The target is a DUF2812 domain-containing protein from the bacterial family Bacillaceae. Its binding site spans a largely hydrophobic helical surface, a cluster of aromatic loops and a neighbouring set of strands.

Target sequence: MIERKKIRKWFWAWDDQKEEVWLQKMAQEGWILEDYRWFKYTFKAATPSKMVYRLDHQMGFPDRSYFDLFDMDGWHLVSSFGGWYYFCKEDDGTDKLEIFTDVQSRAAKYIRLSNYLLFVLAMYGLSLWPSVLMSSNGLPIWAEGSIAAPITILSIFGIYMLRRKAKKLKELVI

The starting design is an 82-residue minibinder that meets this site with three helices: MSPDYRAFLASFRRAYEAVAEASAGEGLSDAKIAFLAVLILLLAFLAGMDFGSPEDERKYRAYKREVDKANPEFRSPDDADN

The predicted pose of the binder on its target:
């Protein structure tokens, strides 16, 4: 009989390493990730193990070659949600040379995500300009701004965090 | 334009259409609909998700079934007879 455990938890886009660490901790406690959807993690009871998790983001569904690359490196696809792909691999302590390619791939991910945020933030800024110049028509502009301001600040913080992570990783390689 | 930005613009179009449909009869201008669509995209992206297409979800589920059948340690007990 296989026991299952469901946990609701929230991670921001720049918190991928925290999520990976948390999933590894769950595996060491005997809970292996089976599925993730809508902020709900489903775990399967198993022998405590040293699993390494890696999260990668792709817009849309990638070609089979993307998955083949992960399979060649020993990664198994666990789940996908919101363009995030969850891979796992048992840590046997022998993969030190693969750290270089993992670091480059992780840095590229952070740059891609920050560029997406920057692009969306630019679109937001362009949509605000007509509202500032042509304000009228019911809802006051300050009401819309008070909702958007925290999201804008969080977006700028997210861009900073993602770019900082990418810079640190590139310093490890160069 | 790279394929990534094409997919991103498609996500914006889907968000715009969803807001326009949900706000039908409210009298919102196109500028306000676009503003709301961008806010929804920002919030979704900050939460680590995007507006995925139903087609991409179907492709993922089909691929995941193949992977699960090929990896017995990840198969559900209900699939053990297959």
């Amino acid at each position: 009989m296989i026991e299952r455990k469901k946990i609701r938890k929230w991670f921001w886009a720049w918190d991928d390493q925290k999520e990976e660490v948390w999933l590894q901790k769950m595996a060491q406690e005997g809970w292996i990730l089976e599925d993730y959807r809508w902020f709900k993690y489903t775990f399967k009871a198993a022998t405590p193990s040293k699993m390494v998790y890696r999260l990668d983001h792709q817009m849309g569904f990638p070609d089979r070659s993307y998955f083949d690359l992960f399979d060649m490196d020993g990664w198994h696809l666990v789940s996908s949600f919101g363009g995030w792909y969850y891979f796992c691999k048992e840590d046997d302590g022998t993969d030190k040379l693969e750290i270089f390619t993992d670091v480059q791939s992780r840095a590229a991910k952070y740059i891609r995500l920050s560029n997406y945020l920057l692009f969306v933030l630019a679109m937001y800024g362009l949509s605000l300009w007509p509202s500032v110049l042509m304000s009228s028509n019911g809802l006051p502009i300050w009401a819309e701004g008070s909702i958007a301001a925290p999201i804008t600040i969080l977006s700028i913080f997210g861009i900073y965090m993602l770019r900082r992570k990418a810079k640190k990783l590139k310093e490890l390689v160069i | 334009m790279s394929p990534d930005y094409r997919a991103f613009l498609a996500s914006f179009r889907r968000a715009y259409e969803a807001v326009a449909e949900a706000s039908a009869g409210e009298g919102l201008s196109d500028a306000k609909i676009a503003f709301l669509a961008v806010l929804i995209l920002l919030l979704a992206f900050l939460a680590g998700m995007d507006f995925g297409s139903p087609e991409d979800e179907r492709k993922y589920r089909a691929y995941k079934r193949e992977v699960d059948k090929a990896n017995p340690e990840f198969r559900s007990p209900d699939d053990a007879d297959n």

All structures and binding effects here come from computation, and none has been measured. Each round makes one or two replacements in the template, meaning the best design so far.

## Round 1: Position 56

Binder D56, in helix 3, rests against target loop residues G60 and F61. In the prediction, D56->F appears detrimental to binding. The variant cannot be placed reliably on the target, so its contacts offer no explanation.

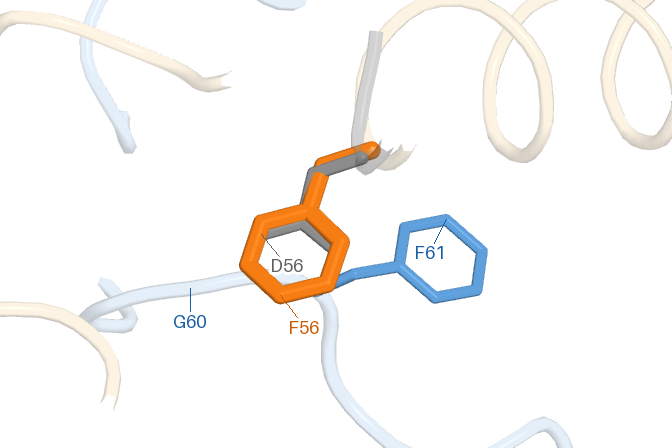
D56->F near target G60 and F61, with the old side chain gray, the new one orange and the target's residues blue. Throughout, dashed lines are the polar contacts of just the one model drawn; the text goes by what most predictions agree on, which may be fewer bonds.

## Round 2: Position 77

P77, in the binder's tail, only grazes target R4. If you make P77->R, predicted binding stays put. The arginine just brushes target E34, suggesting that this position is too peripheral to matter much, and the template keeps its proline.

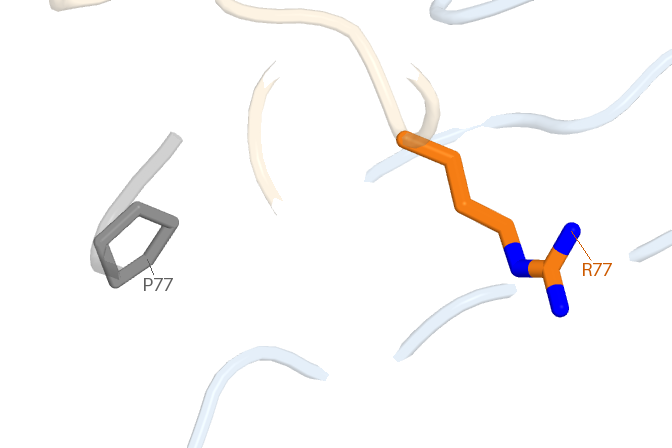
P77->R, with the old binder laid onto the new pose and no target residue close enough to draw.

## Round 3: Positions 60 and 64

Y60->E + K64->Y alters helix 3. Binder Y60 lies against target F61, S79 and S80, and binder K64 against target L77 and V78. They also hydrogen-bond to the target backbone, at S80 and V78 respectively.

With both replacements in place, computed binding is weaker than for the template. No dependable bound structure emerges. Losing those backbone hydrogen bonds is a plausible cause, but neither replacement can be singled out.

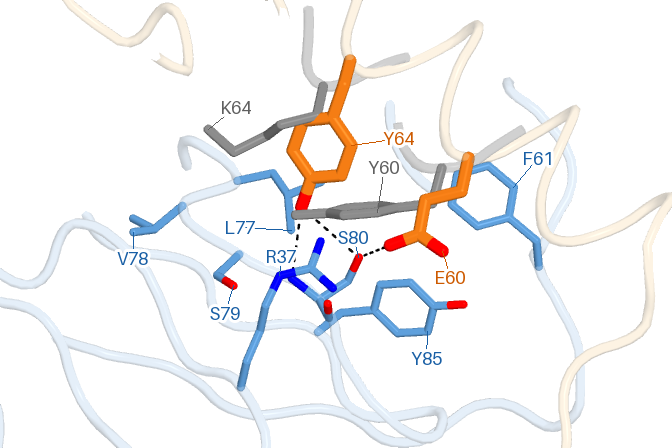
Y60->E + K64->Y beside target F61, L77, V78, S79 and S80.

## Round 4: Position 38

Binder V38, in helix 2, touches target M123 and Y124. V38->S seems to help predicted binding greatly, and the variant becomes the template.

The serine keeps only the Y124 contact. Elsewhere, binder Y5, F35 and L41 pick up target Y116, S131 and V120 respectively, while binder E73 loses its hydrogen bond to target K44. A small hydroxyl-bearing side chain may let the helices settle together better than valine does, though the local contacts alone don't explain so large a gain.

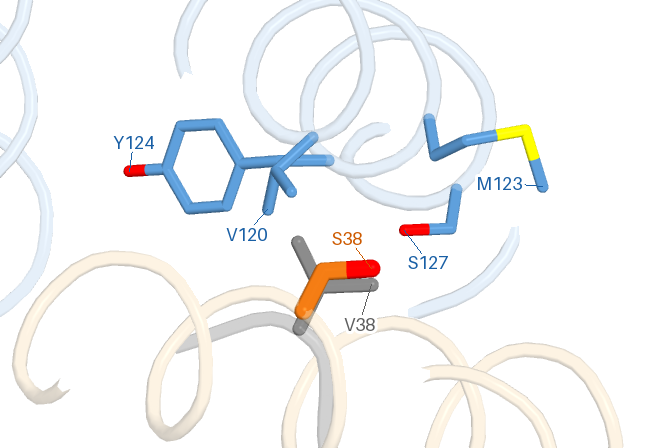
V38->S among target V120, M123, Y124 and S127.

## Round 5: Positions 32 and 56

In helix 2, binder K32 forms a salt bridge with target E144 and a hydrogen bond with target S131. Binder D56 still meets target G60 and F61. For K32->E + D56->M, the computed call is binding greatly weakened relative to the template.

The glutamate touches S131 but makes neither polar interaction, and the methionine adds target Y85 to the old contacts. Putting a negative charge near E144 could be costly, as could removing the aspartate, and this pair cannot separate the two.

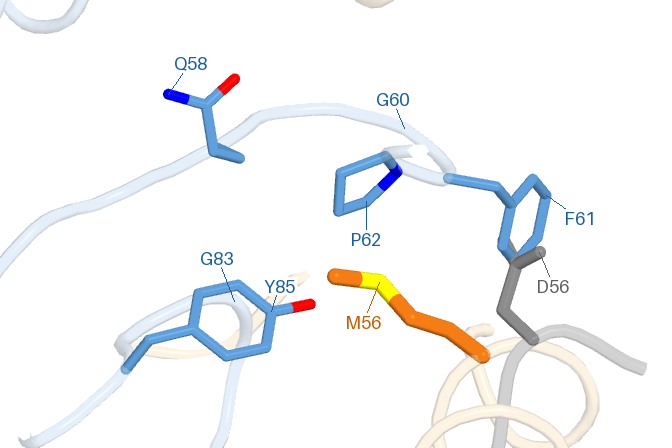
D56->M near target G60, F61 and Y85.

## Round 6: Position 42

Binder L42, in helix 2, nestles among target V120, L121, Y124 and I151. The L42->Y variant is predicted to bind far less tightly than the template.

The tyrosine gains a hydrogen bond to target S155 but loses V120, and binder helix 1 gives up contacts with target M59 and Y116. The ring is probably too bulky here, shifting the binder at a cost the hydrogen bond cannot repay.

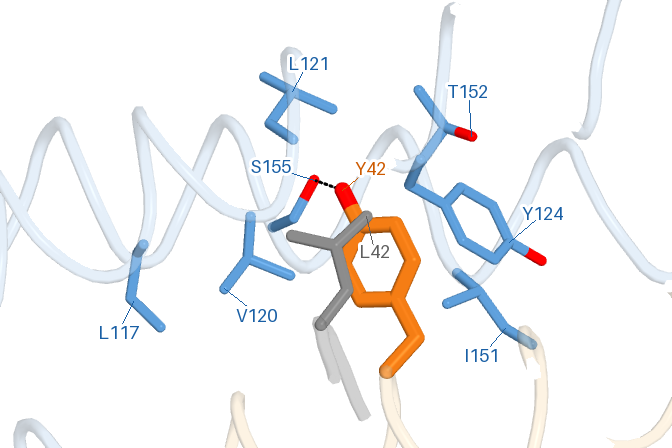
L42->Y surrounded by target V120, L121, Y124, I151 and S155.

## Round 7: Positions 32 and 49

Binder K32 pairs with target E144 and S131, while binder M49, in the loop after helix 2, lies among target W38, F39, F81 and G82. K32->E + M49->P appears highly detrimental to modelled binding.

The complex has no trustworthy arrangement to inspect. The charge reversal is again a suspect, but proline could also distort the loop and vacate the aromatic patch.

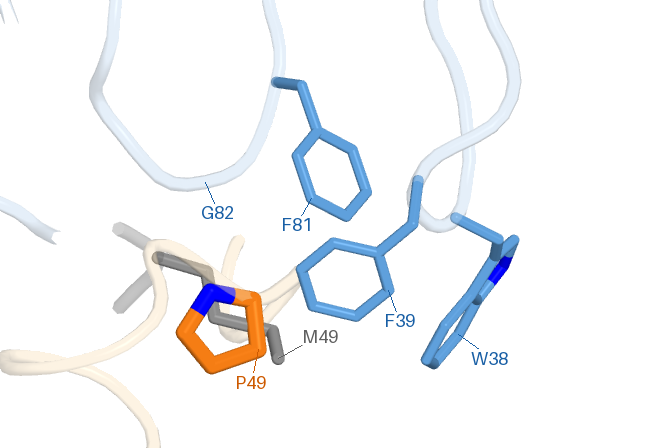
M49->P beside target W38, F39, F81 and G82.

## Round 8: Position 68

Binder D68, late in helix 3, makes only glancing contact with target H76. If you make D68->Y, predicted binding goes down. The tyrosine finds no lasting partner, and binder Y5 and M49 lose target Y116 and F39 respectively. Why the effect reaches those positions is unclear.

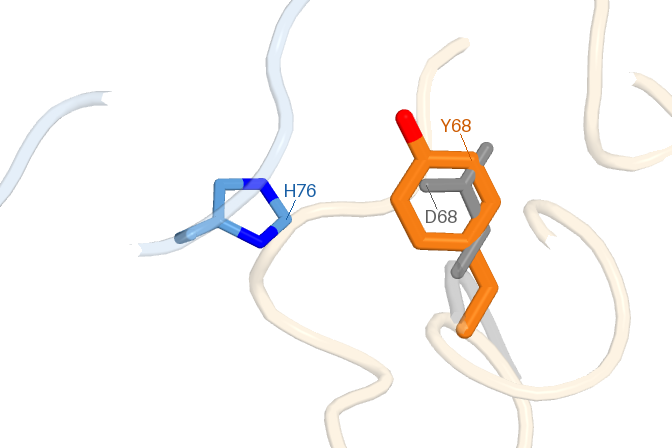
D68->Y with target H76.

## Round 9: Positions 8 and 45

Binder F8 in helix 1 and F45 in helix 2 share target M59, Y116 and V120. The first also reaches target F119, and the second target L117. With F8->L + F45->L in place, computed binding is stronger than for the template, and both replacements are carried forward.

Binder L8 keeps all its partners, while L45 retains only Y116 and L117. Binder D4, K32 and L39 gain packing against target Y116, E144 and A148 respectively. Two rings may crowd this shared patch, although either leucine could account for the gain.

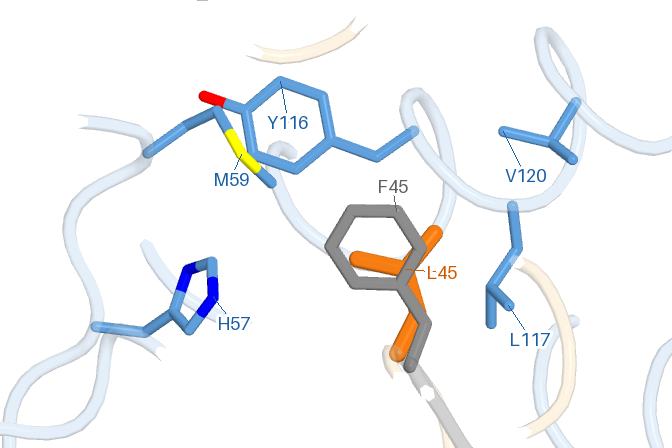
F45->L near target M59, Y116, L117 and V120.

## Round 10: Positions 11 and 48

Binder S11, in helix 1, skims target M59, and binder loop residue G48 lightly brushes target F81, G82 and W84. S11->F + G48->T seems to hurt predicted binding.

The phenylalanine makes no consistent contact. The threonine leans on W84 and hydrogen-bonds to target Y36, yet the pair still fares worse. Perhaps the turn out of helix 2 needs glycine's backbone freedom, though the new ring may share the blame.

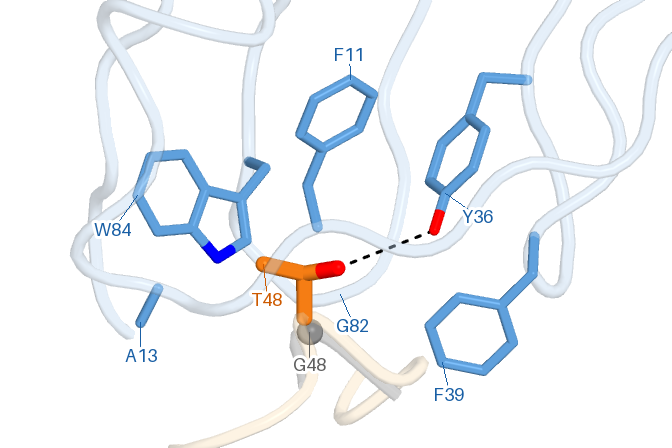
G48->T among target Y36, G82 and W84.

## Round 11: Positions 39 and 47

In helix 2, binder L39 contacts target Y124, A148 and I151, and binder A47 contacts target W10 and F39. For L39->G + A47->L, the prediction is improved binding, making this the new template.

The glycine scarcely reaches the target, while the new leucine adds target W12 to alanine's partners. Binder F35 gains packing and a backbone hydrogen bond with target S127, and binder S38 now meets target M123. Fuller coverage of the aromatic cluster, a closer seat for the helix, or both could be responsible.

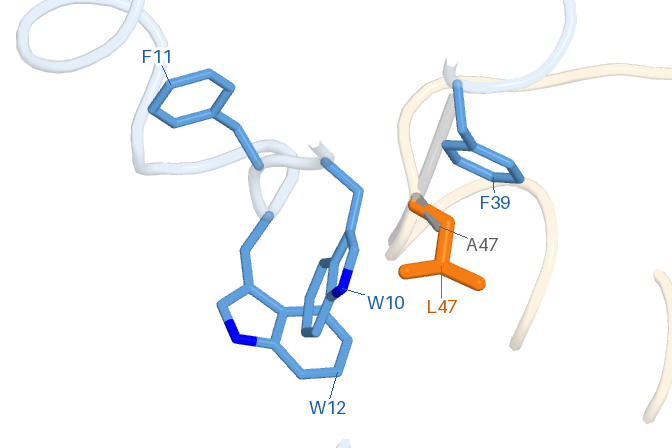
A47->L against target W10, F11, W12 and F39.

## Round 12: Positions 48 and 50

In the binder loop, G48 sits at the fringe of target F81, G82 and W84, and D50 rests on target G82. The G48->N + D50->V variant is expected to bind less tightly than the template.

The asparagine hydrogen-bonds to target W84 and the F11 backbone. The valine touches target M59 and makes a backbone hydrogen bond with target G83. Meanwhile, binder D56 loses its hydrogen bond to target F61. As in round 10, the new contacts may come at the price of a strained turn.

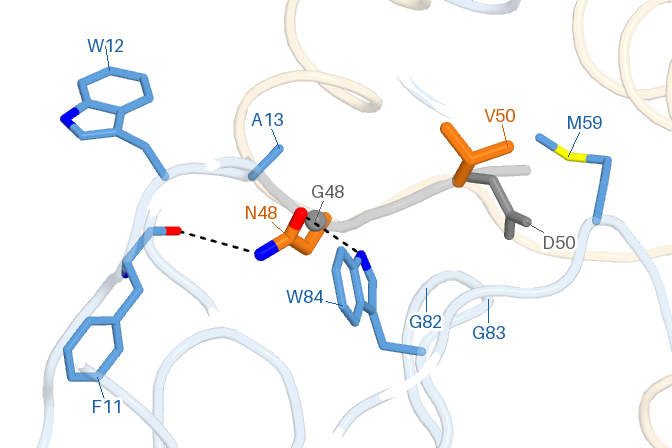
G48->N + D50->V near target F11, A13, M59, G83 and W84.

## Round 13: Positions 31 and 59

Binder A31, in helix 2, touches target P130 and S131, and binder K59, in helix 3, lies along target F61. A31->D + K59->R appears inconsequential for computed binding, so the template stands.

The aspartate keeps P130 and the arginine keeps F61, presumably using its long stem much as lysine does. Binder F35 trades target S127 and S131 for I147.

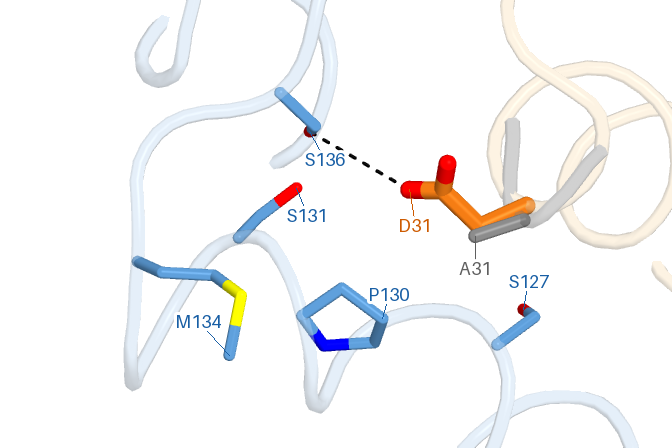
A31->D beside target S127, P130 and S131.

## Round 14: Position 32

Binder K32 holds its salt bridge to target E144. If you make K32->T, predicted binding stays about level, and lysine is retained.

The threonine gives up the bridge but hydrogen-bonds to target S131 and touches target L139. A positive charge therefore looks dispensable. If K32->E contributes to the losses in rounds 5 and 7, repulsion is a likelier reason than the missing bridge.

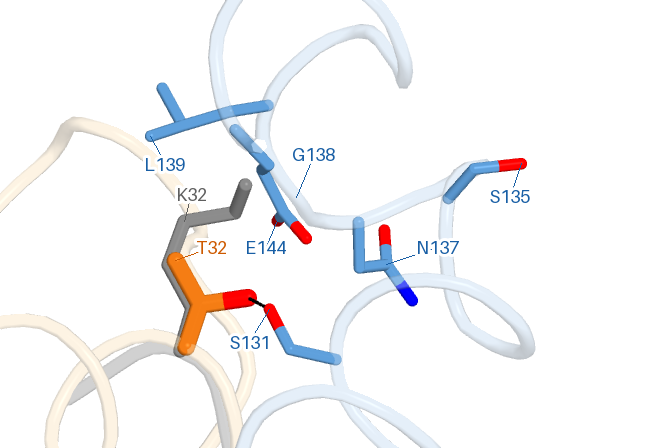
K32->T with target S131, L139 and E144.

## Round 15: Position 38

Binder S38 sits against target M123 and Y124. With S38->T in place, modelled binding is about the same as for the template, which keeps serine.

The threonine holds both contacts and adds target V120. Since it is shaped like valine yet performs like serine, the gain in round 4 may owe more to polarity than to size.

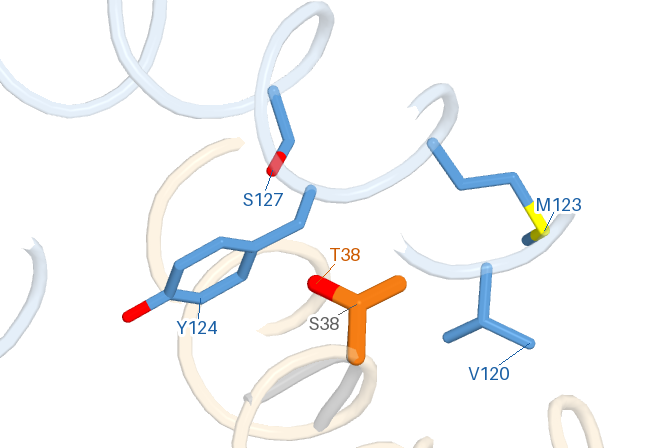
S38->T among target V120, M123, Y124 and S127.

## Round 16: Position 4

Binder D4, early in helix 1, touches target Y116 and hydrogen-bonds to it. D4->P seems not to matter for predicted binding and is not adopted. The proline stays against Y116 without the hydrogen bond, which suggests that the bond adds little. Proline is also often tolerated in a helix's first turn.

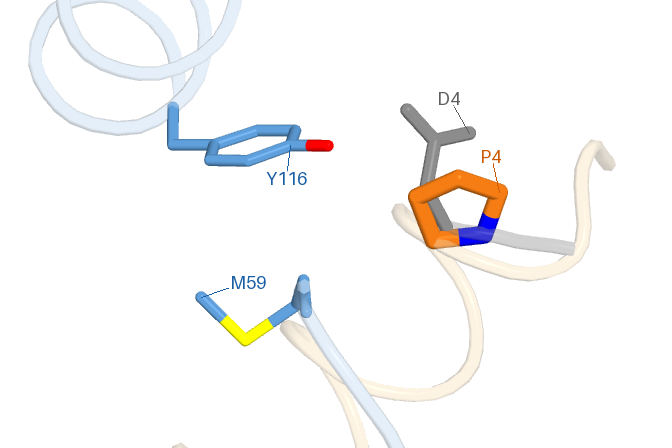
D4->P near target M59 and Y116.

## Round 17: Position 50

Binder loop residue D50 contacts target G82. For D50->E, the computed call is unchanged binding, and aspartate stays. The glutamate only skirts target M59, G82 and G83, while binder F51 takes over target W38 from binder M49. The loop apparently accommodates either acid.

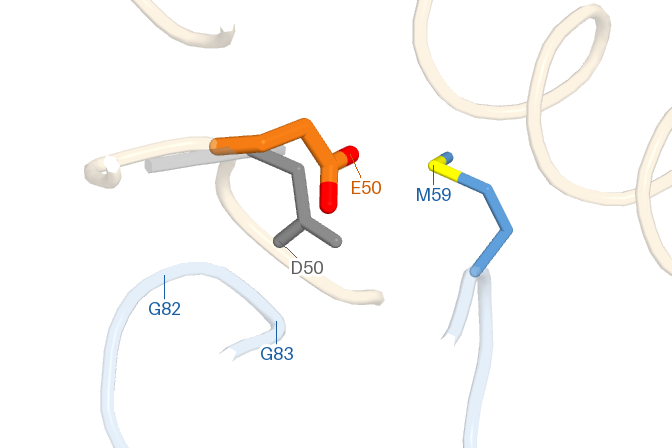
D50->E beside target M59, G82 and G83.

## Round 18: Position 31

Binder A31 rests against target P130 and S131. The A31->L variant is predicted to bind about as well as the template, so alanine remains. The leucine meets target S127 and P130, while binder F35 loses target S127 and S131, probably an even exchange.

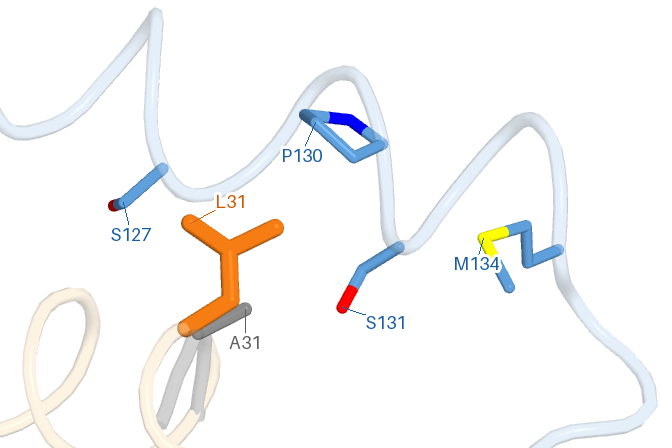
A31->L near target S127, P130, S131 and M134.

## What the target wants

The best design overall is the template from round 11, which carries F8->L + V38->S + L39->G + F45->L + A47->L. It is predicted to bind far better than the start, with a confidently modelled interface.

Final sequence: MSPDYRALLASFRRAYEAVAEASAGEGLSDAKIAFLASGILLLALLLGMDFGSPEDERKYRAYKREVDKANPEFRSPDDADN

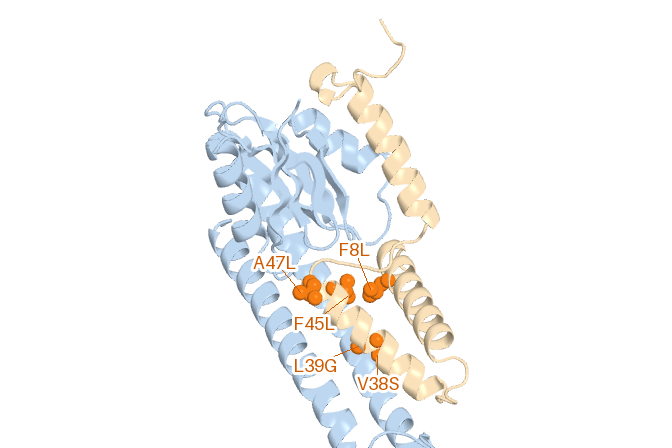
The whole final complex, with the target pale blue, the binder pale orange and the side chains that differ from the start as orange spheres.

The predictions favor a hydrophobic core of moderately sized side chains, centred on binder helix 2. Binder F35, L42 and L46 cover the target's helical face, including Y124, I151 and L154, while binder L47 and M49 engage its aromatic loops. Leucines at binder positions 8 and 45 are favored as a pair, as is glycine at 39 together with leucine at 47. Binder position 38 does best with a small hydroxyl-bearing residue, either serine or threonine.

On helix 3, the predictions favor keeping binder Y60 and K64 against the target strand from L77 to S80, and binder D56 beside target F61. Binder E57 and E66 add salt bridges to target R37 and R64, though their importance is untested. Binder positions 4, 31, 32, 50, 59 and 77 each tolerate at least one alternative.

The predictions argue against tyrosine at binder positions 42 and 68 and phenylalanine at 56. Glutamate at 32, proline at 49 and replacements for binder G48 also look risky, although that evidence comes only from paired changes. Extra hydrogen bonds do not guarantee better predicted binding here, where the fit of the helices and their connecting loop seems to count for more.